# Editing a nanobody against a Hyphomicrobiales cupin

Target, a cupin domain-containing protein from Hyphomicrobiales: MSLVDIDQATAWDPRLDAIAAAPGNHHVLYEDDVIRVLSVTVAPGESEPVHHHRWPSVFVIDRLAKLRDFDGEGNEIALPFPATFDMPLILKLPPQPAHAVRNEDVVAVHGTRIEFKQGFPK

Starting nanobody (VHH): QVQLVESGGGLVQAGGSLRLSCAASGSTFSIEIMGWYRQAPGKQRDFLAVINTEGITGYADSVKGRFTISRDNAKNTAYLQMNSLKVEDTAVYYCAASDPNDITTDYWGQGTQVTVSS

Backbone model:
Amino acid sequence: MSLVDIDQATAWDPRLDAIAAAPGNHHVLYEDDVIRVLSVTVAPGESEPVHHHRWPSVFVIDRLAKLRDFDGEGNEIALPFPATFDMPLILKLPPQPAHAVRNEDVVAVHGTRIEFKQGFPK
Amino acid sequence: QVQLVESGGGLVQAGGSLRLSCAASGSTFSIEIMGWYRQAPGKQRDFLAVINTEGITGYADSVKGRFTISRDNAKNTAYLQMNSLKVEDTAVYYCAASDPNDITTDYWGQGTQVTVSS
């Protein structure tokens, strides 16, 4: 088993789920057995608590800010943004291991994240 | 090209205050966002505060209530008023400015040392 396989087999600790660990930044708008829809915001100057997103998602960002991203150990990591984009910014994301975003801007970031509990449709 | 020059650093006793300045020059475009960061030896550069041309601010939780960012748009200068300084505030303080045409690109000053003694 490779180190990549071990990381993928690691249990998603429910205490680090976005709504458990970062409840001030992630609000459930809708949930059923197939999807969970979150309203996501990070206020000016705010750092999120460390959390993960265990399901793949489509994330529609309608208000962007200058952001930096950090892994669960506090090391800076790249934002999953394309090189160029129009607003709203639409991201198709795999499950995200533990991370925390910091908003280094004067405006809040806001987006809607649609999580697919059974994976993306094939 | 934008050039940023920080000043006002120095040695100060814990509980004291210090005011940093960052003068921006060298471009025909206006600087929309200016900010302050710091870096202690062996640590990552840490965000402190930002301000836009309308005076709207964002602060890191670690300095909220103790540090105040302000700016003088006519001089293209940002200021950081630091009160109630702690030994943990010892670092090199950097000014940053954002390109209005590319908010992902920052210009950085050379830094000014702030040392807080107990």
């Amino acid at each position: 088993m490779s180190l990549v396989d071990i990381d993928q087999a690691t249990a998603w600790d429910p205490r680090l789920d976005a709504i458990a660990a970062a409840p001030g930044n992630h609000h459930v708008l809708y949930e059923d057995d197939v999807i969970r829809v979150l309203s996501v915001t990070v206020a000016p100057g705010e750092s999120e608590p460390v959390h993960h997103h265990r399901w793949p998602s489509v994330f529609v960002i309608d208000r962007l800010a200058k952001l930096r991203d950090f892994d669960g150990e506090g090391n800076e990591i790249a934002l999953p943004f394309p090189a160029t984009f129009d607003m709203p910014l639409i991201l198709k994301l795999p499950p995200q291991p533990a991370h925390a975003v910091r908003n280094e801007d004067v405006v809040a970031v806001h987006g809607t994240r649609i999580e697919f509990k059974q994976g993306f449709p094939k | 090209q934008v050039q940023l020059v920080e000043s006002g650093g120095g040695l100060v006793q814990a509980g004291g205050s210090l005011r940093l300045s960052c003068a921006a020059s060298g471009s025909t475009f206006s600087i929309e966002i200016m900010g302050w960061y710091r870096q202690a030896p062996g640590k990552q550069r840490d965000f402190l505060a930002v301000i836009n041309t309308e005076g709207i601010t964002g602060y890191a939780d670690s300095v909220k209530g103790r540090f105040t960012i302000s700016r003088d748009n006519a001089k293209n200068t940002a200021y950081l008023q630091m009160n109630s300084l702690k030994v943990e505030d010892t670092a090199v303080y950097y000014c940053a400015a954002s390109d209005p045409n590319d908010i992902t690109t920052d210009y950085w000053g050379q830094g000014t040392q702030v040392t807080v003694s107990s």

Numbering runs sequentially along each chain and follows no antibody scheme. At one side of the site, the binder's framework residues Tyr37 and Phe47 meet target Glu104, while Val50, Asn52 and Ile56 of its CDR2 loop gather around target Val106. Salt bridges join binder Asp46 to target Arg102 and, in CDR3, binder Asp106 to target Lys66.

All structures and binding effects described here are computed, not measured. Every edit is in the binder, and each mutant is compared with the template, the best design so far.

## CDR3 and target Lys66

Ile103Pro replaces a CDR3 residue that only grazes target Lys66. The mutant ranks far lower, with no reliable binding pose. Proline restricts the backbone, which may disfavor the bound loop shape in this sequence context.

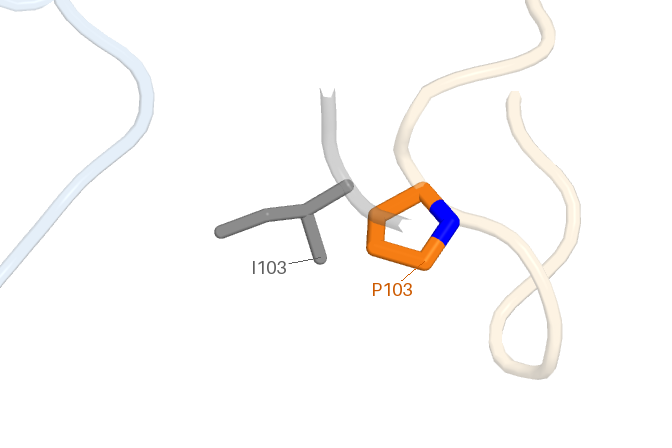
Ile103Pro, with the old side chain gray and the new one orange; target residues, blue in the close-ups, are too distant to appear here. Here and below, any dashes link polar atoms that lie close in one sampled model; some don't hold up in repeat predictions, and the text doesn't count them.

Ile51Tyr + Ser98Asn + Asp106Arg alters light contacts with target Val106 and Lys66, respectively, and the salt bridge to that lysine. Computed binding goes down sharply, and no convincing complex forms. Arginine probably turns an attraction into repulsion, though the other edits may contribute.

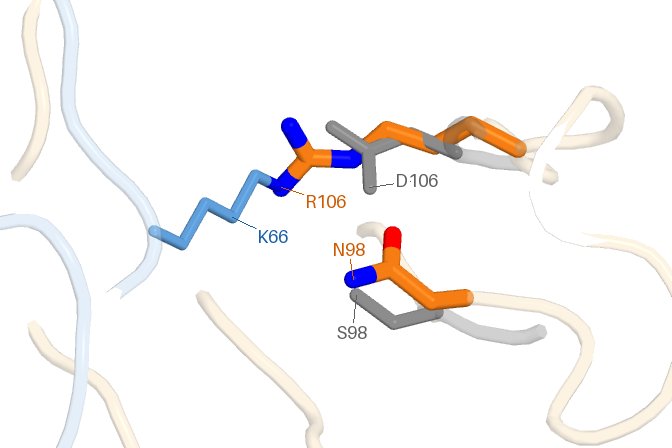
Asp106Arg and Ser98Asn overlaid on the template's pose, beside target Lys66.

## CDR2 and the target loop around Val106

Val50Trp enlarges a side chain that rests against target Glu104, Asp105 and Val106. It scores far below the template and cannot be placed with confidence. The bulky indole ring likely overfills the space that valine occupies.

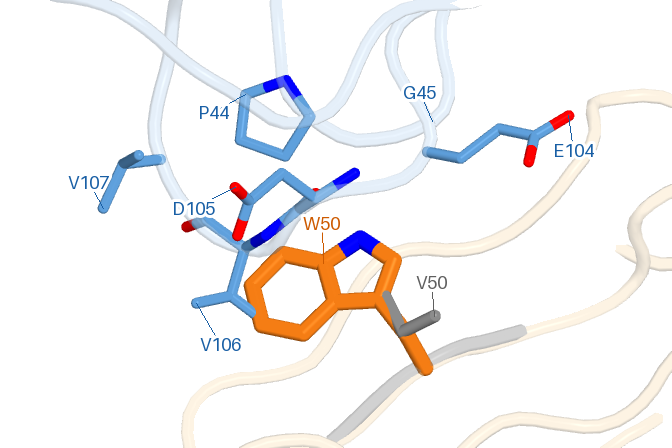
Val50Trp overlaid on the template's pose, near target Gly45, Glu104, Asp105 and Val106.

In Ile33Met + Ile51Phe + Ile56Glu, the outgoing Ile33 of CDR1 brushes target Asp105, Ile51 brushes target Val106, and Ile56 packs against that valine. The combination is predicted to diminish binding greatly. Without a dependable pose, added bulk and a new negative charge near an acidic loop are both plausible causes.

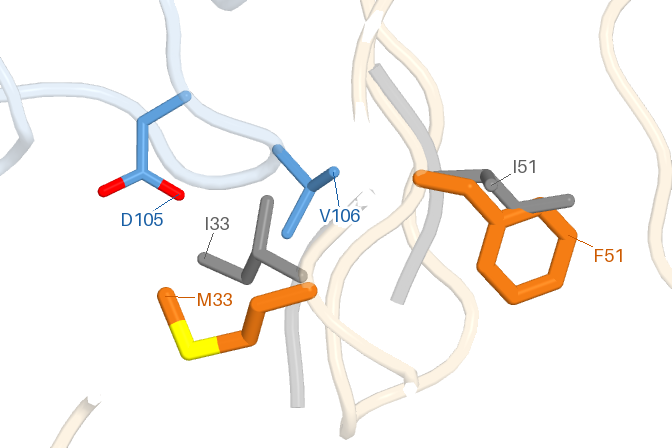
Ile33Met and Ile51Phe overlaid on the template's pose, with target Asp105 and Val106.

Ile33Leu + Ile51Leu + Gly58Lys changes the same two peripheral isoleucines and a glycine that skims target Pro44, Gly45, Asp105 and Val106. This mutant underperforms badly in silico, and its placement is uncertain. The long, charged lysine is the most drastic change, but its effect is not isolated.

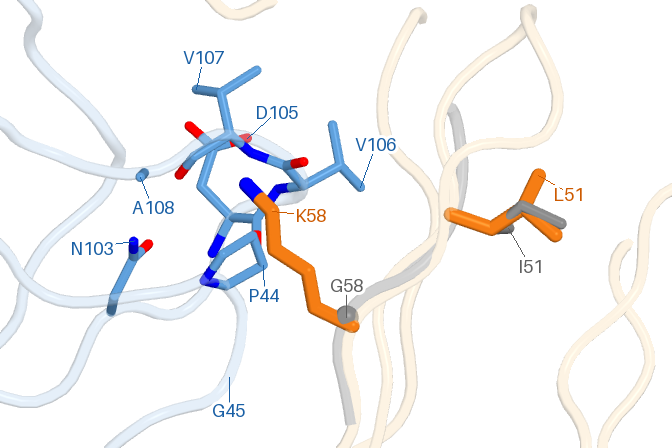
Gly58Lys and Ile51Leu overlaid on the template's pose, near target Pro44, Gly45, Asp105 and Val106.

## The surroundings of target Lys66

Ile103Tyr puts an aromatic ring where isoleucine just reaches target Lys66. Computed binding is essentially unchanged, so the starting design remains the template. The tyrosine lies against target Leu64, Ala65 and Lys66, with a backbone hydrogen bond to the lysine, yet these added contacts bring no evident gain.

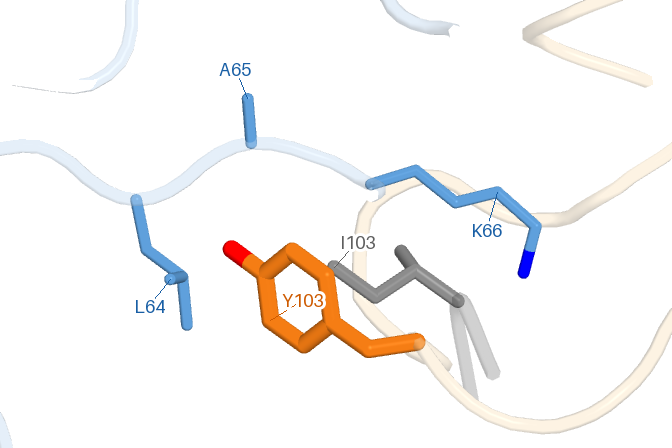
Ile103Tyr beside target Leu64, Ala65 and Lys66.

Asp106Ile substitutes a hydrophobic side chain for the acid paired with target Lys66. The mutant ranks far lower and has no trustworthy pose. This single edit suggests that the starting interface depends on that charge pair.

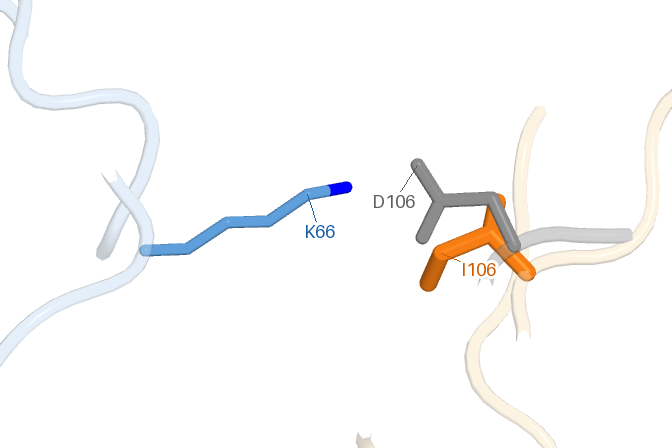
Asp106Ile overlaid on the template's pose, next to target Lys66.

Ile33Thr + Ser98Asp + Ile103Pro changes marginal contacts, the first with target Asp105 and the others with target Lys66. It scores above the template and takes its place. Asp98 forms a salt bridge with the lysine, while Thr33 and Pro103 make no lasting contact. The bridge is a plausible source of the gain, though not tested alone. Notably, a proline that was harmful by itself is accepted in this company.

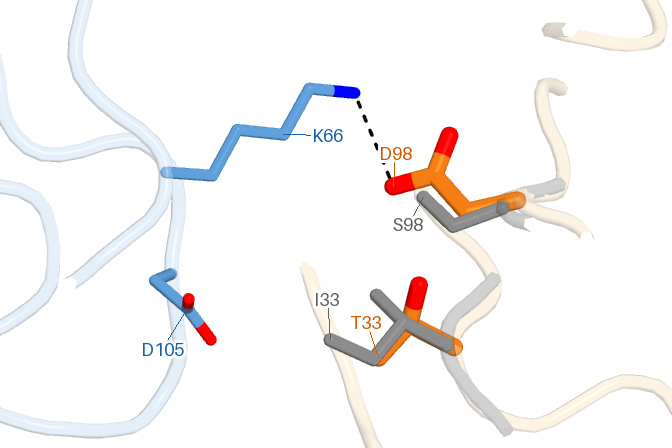
Ser98Asp and Ile33Thr with target Lys66 and Asp105.

## From target Gly45 and Val106 across to Lys66

On this new template, Gly58Asn + Asp98Ser + Asp106Gln replaces the glycine near target Gly45 and Asp105, along with both acids bridging to target Lys66. Computed binding drops steeply, and no clear pose emerges. Leaving the lysine without either charged partner is a likely reason.

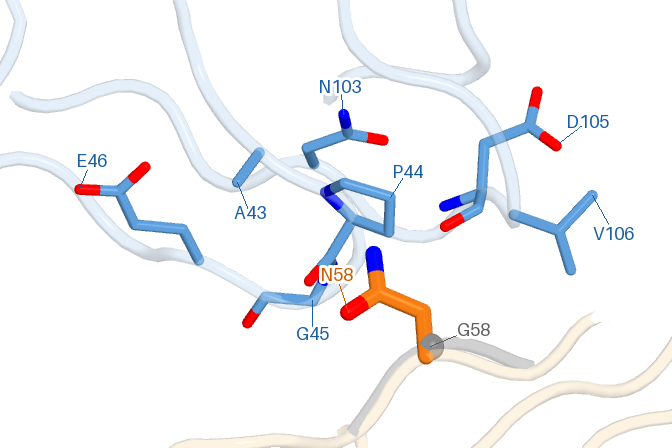
Gly58Asn overlaid on the template's pose, among target Pro44, Gly45, Asp105 and Val106.

Val50Ala + Gly58Thr + Asp98Asn shortens the valine lying on target Asp105 and Val106, enlarges the same glycine and neutralizes one partner of target Lys66. The result ranks far lower, with no reliable complex. Lost packing and lost charge could each contribute.

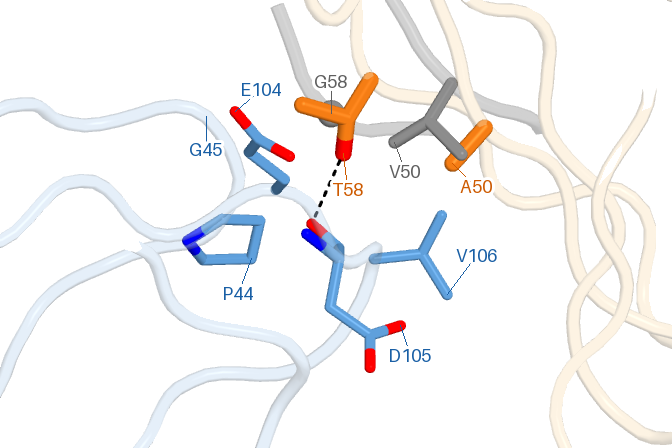
Gly58Thr and Val50Ala with target Pro44, Gly45, Glu104, Asp105 and Val106.

Ile56Gln makes a CDR2 side chain on target Val106 polar. The edit is predicted to boost binding and joins the template. Glutamine packs on the same valine, so the contacts do not explain the gain. Its amide may simply suit a partly exposed position.

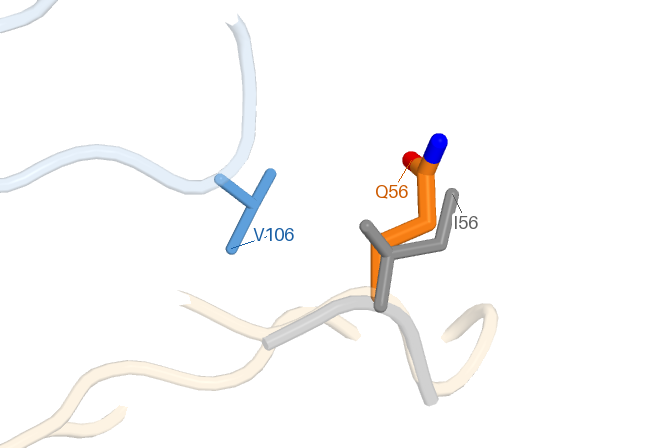
Ile56Gln beside target Val106.

Gly58Ser + Tyr59Leu + Asp106Phe edits two residues that lightly touch target Pro44 and Gly45, plus an acid paired with target Lys66. It scores far below the template. Ser58 hydrogen-bonds to the backbone of target Gly45 and Asp105, Leu59 has no stable contact, and Phe106 leans on the lysine. Despite new hydrogen bonds elsewhere, binder Asp46 and Phe47 lose hold of target Arg102. The lost salt bridges probably outweigh the additions.

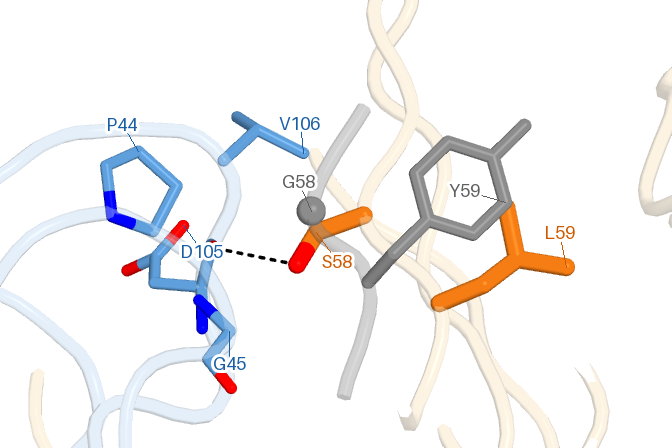
Gly58Ser and Tyr59Leu with target Pro44, Gly45, Asp105 and Val106.

Ile31Thr + Gly58Asn + Thr105Tyr changes the glycine near target Asp105 and two residues with no persistent target contact. Computed binding goes up greatly, making this the template. The pose shifts: Asn58 hydrogen-bonds to the backbone of target Asp105, and binder Tyr105 and Thr33 pack on target Lys66. Binder Arg45 and Asp99 gain backbone hydrogen bonds to target Arg68 and Lys66, respectively, while the salt bridges from binder Asp46 and Asp98 disappear.

The gain may come from this rearrangement as a whole. Gly58Asn also appeared with Asp98Ser + Asp106Gln, which suggests that its companions caused that earlier drop.

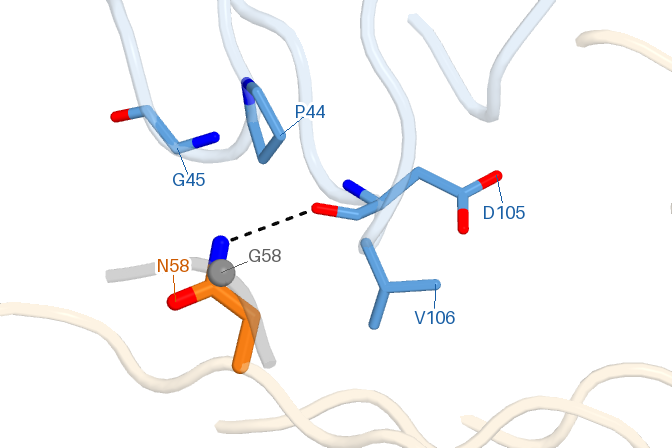
Gly58Asn with target Pro44, Gly45, Asp105 and Val106.

## Target Val106, Lys66 and the patch around Phe81

Asn52Phe + Thr57Ala + Thr104Pro alters a close and a faint contact with target Val106, and a residue whose backbone hydrogen-bonds to target Lys66. The mutant underperforms severely in silico, yielding no credible pose. Phenylalanine may crowd the valine, or proline may distort CDR3.

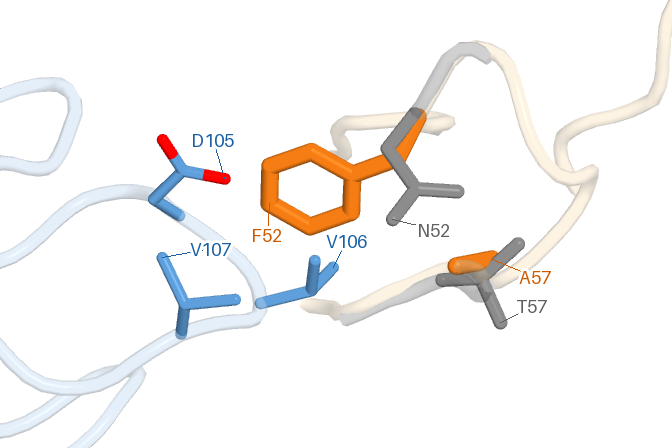
Asn52Phe and Thr57Ala overlaid on the template's pose, with target Asp105, Val106 and Val107.

Thr33Ile + Pro103Ala + Tyr105Phe replaces two residues resting on target Lys66 and the CDR3 proline. In the current pose, that proline nestles against target Leu64, Phe81 and Phe85 and pairs backbone to backbone with target Leu67. The mutant ranks lower. Most contacts survive, but Ala103 no longer reaches target Phe85. Reduced hydrophobic packing may be responsible, as may the hydroxyls removed at binder positions 33 and 105.

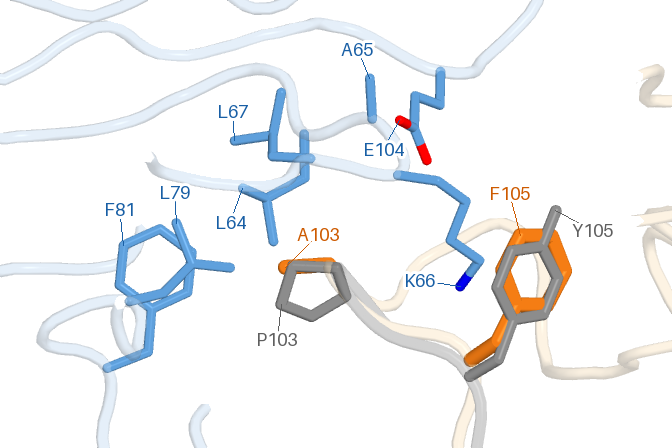
Pro103Ala and Tyr105Phe near target Leu64, Lys66, Leu67 and Phe81.

Asn58Leu + Asp102Tyr + Thr104Gln changes hydrogen-bonding residues, the first facing target Asp105 and the others target Lys66. It scores about level with the template and is not carried forward. Leu58 packs on target Pro44, Gly45, Glu104 and Asp105, and Tyr102 on target Phe85. Gln104 touches target Phe81 and bonds to the backbone of target Ala65 and Leu67. Binder Asp98 regains its salt bridge, but Pro103 loses target Leu67 and Phe81, so gains and losses seem to cancel.

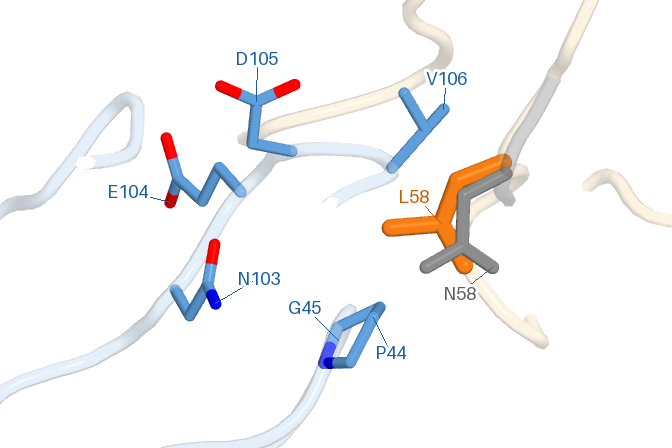
Asn58Leu among target Pro44, Gly45, Glu104 and Asp105.

Asn58Pro + Pro103Lys + Tyr105Ala edits the residues facing target Asp105, the hydrophobic patch and target Lys66, respectively. It is predicted to diminish binding drastically, and no pose is well supported. Proline lacks asparagine's side-chain amide, lysine brings charge to a nonpolar surface, and alanine offers little packing; any of these could matter.

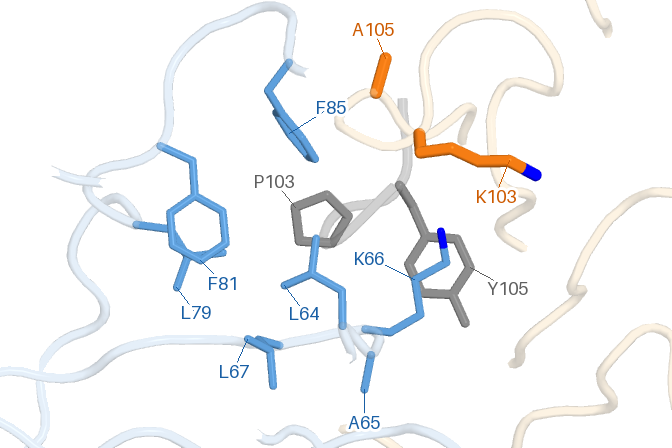
Pro103Lys and Tyr105Ala overlaid on the template's pose, near target Leu64, Lys66, Phe81 and Phe85.

In Asp98Glu + Asn101Leu + Pro103Leu, the outgoing Asp98 grazes target Lys66, Asn101 skirts target Leu64 and Phe85, and Pro103 sits on the patch. This mutant ranks far lower, with no dependable placement. Since leucine is also nonpolar, proline's ring shape may be important, although the other edits cloud that inference.

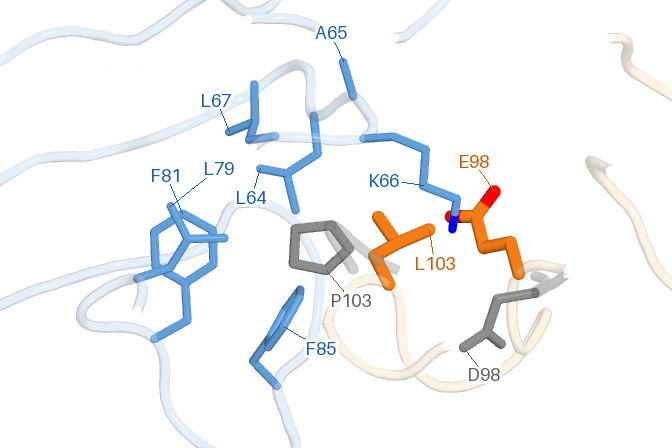
Pro103Leu and Asp98Glu overlaid on the template's pose, near target Leu64, Lys66, Phe81 and Phe85.

## The whole interface

The best design carries Ile31Thr + Ile33Thr + Ile56Gln + Gly58Asn + Ser98Asp + Ile103Pro + Thr105Tyr. It far outperforms the starting nanobody in silico, and its interface is predicted with confidence.

Final sequence: QVQLVESGGGLVQAGGSLRLSCAASGSTFSTETMGWYRQAPGKQRDFLAVINTEGQTNYADSVKGRFTISRDNAKNTAYLQMNSLKVEDTAVYYCAADDPNDPTYDYWGQGTQVTVSS

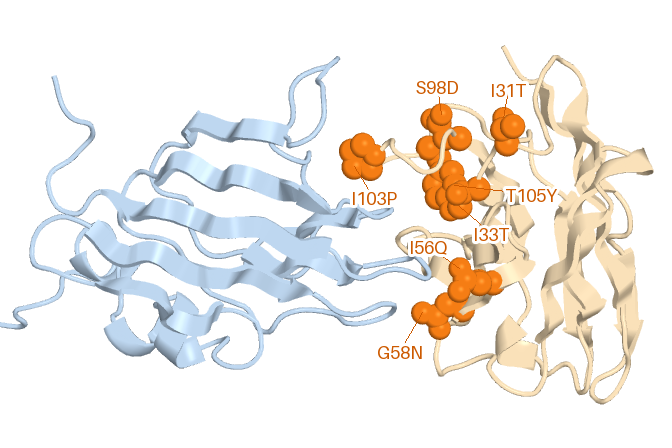
The final complex, with the target pale blue, the binder pale orange and side chains that differ from the start as orange spheres.

The predictions favor a binder that surrounds target Lys66, with packing from Thr33 and Tyr105 and backbone hydrogen bonds from CDR3 residues 99, 102 and 104. Next to these, they favor a compact, nonpolar Pro103 against target Leu64, Phe81 and Phe85, given suitable accompanying edits.

On the target loop from Glu104 to Val106, the preferred binder keeps aromatic Tyr37 and Phe47, modestly sized Val50 and Asn52, and a neutral, polar Gln56. Binder position 58 takes a hydrogen-bonding asparagine, although leucine is tolerated in one combination.

The clearest changes to avoid are great bulk at binder position 50 and loss of the acid at binder position 106. Every mutant lacking that acid ranks far lower, though all precede the pose shift and it is not among the final design's main contacts. Less certainly, because the edits come in groups, the predictions also discourage exchanging the established Pro103 for alanine, lysine or leucine.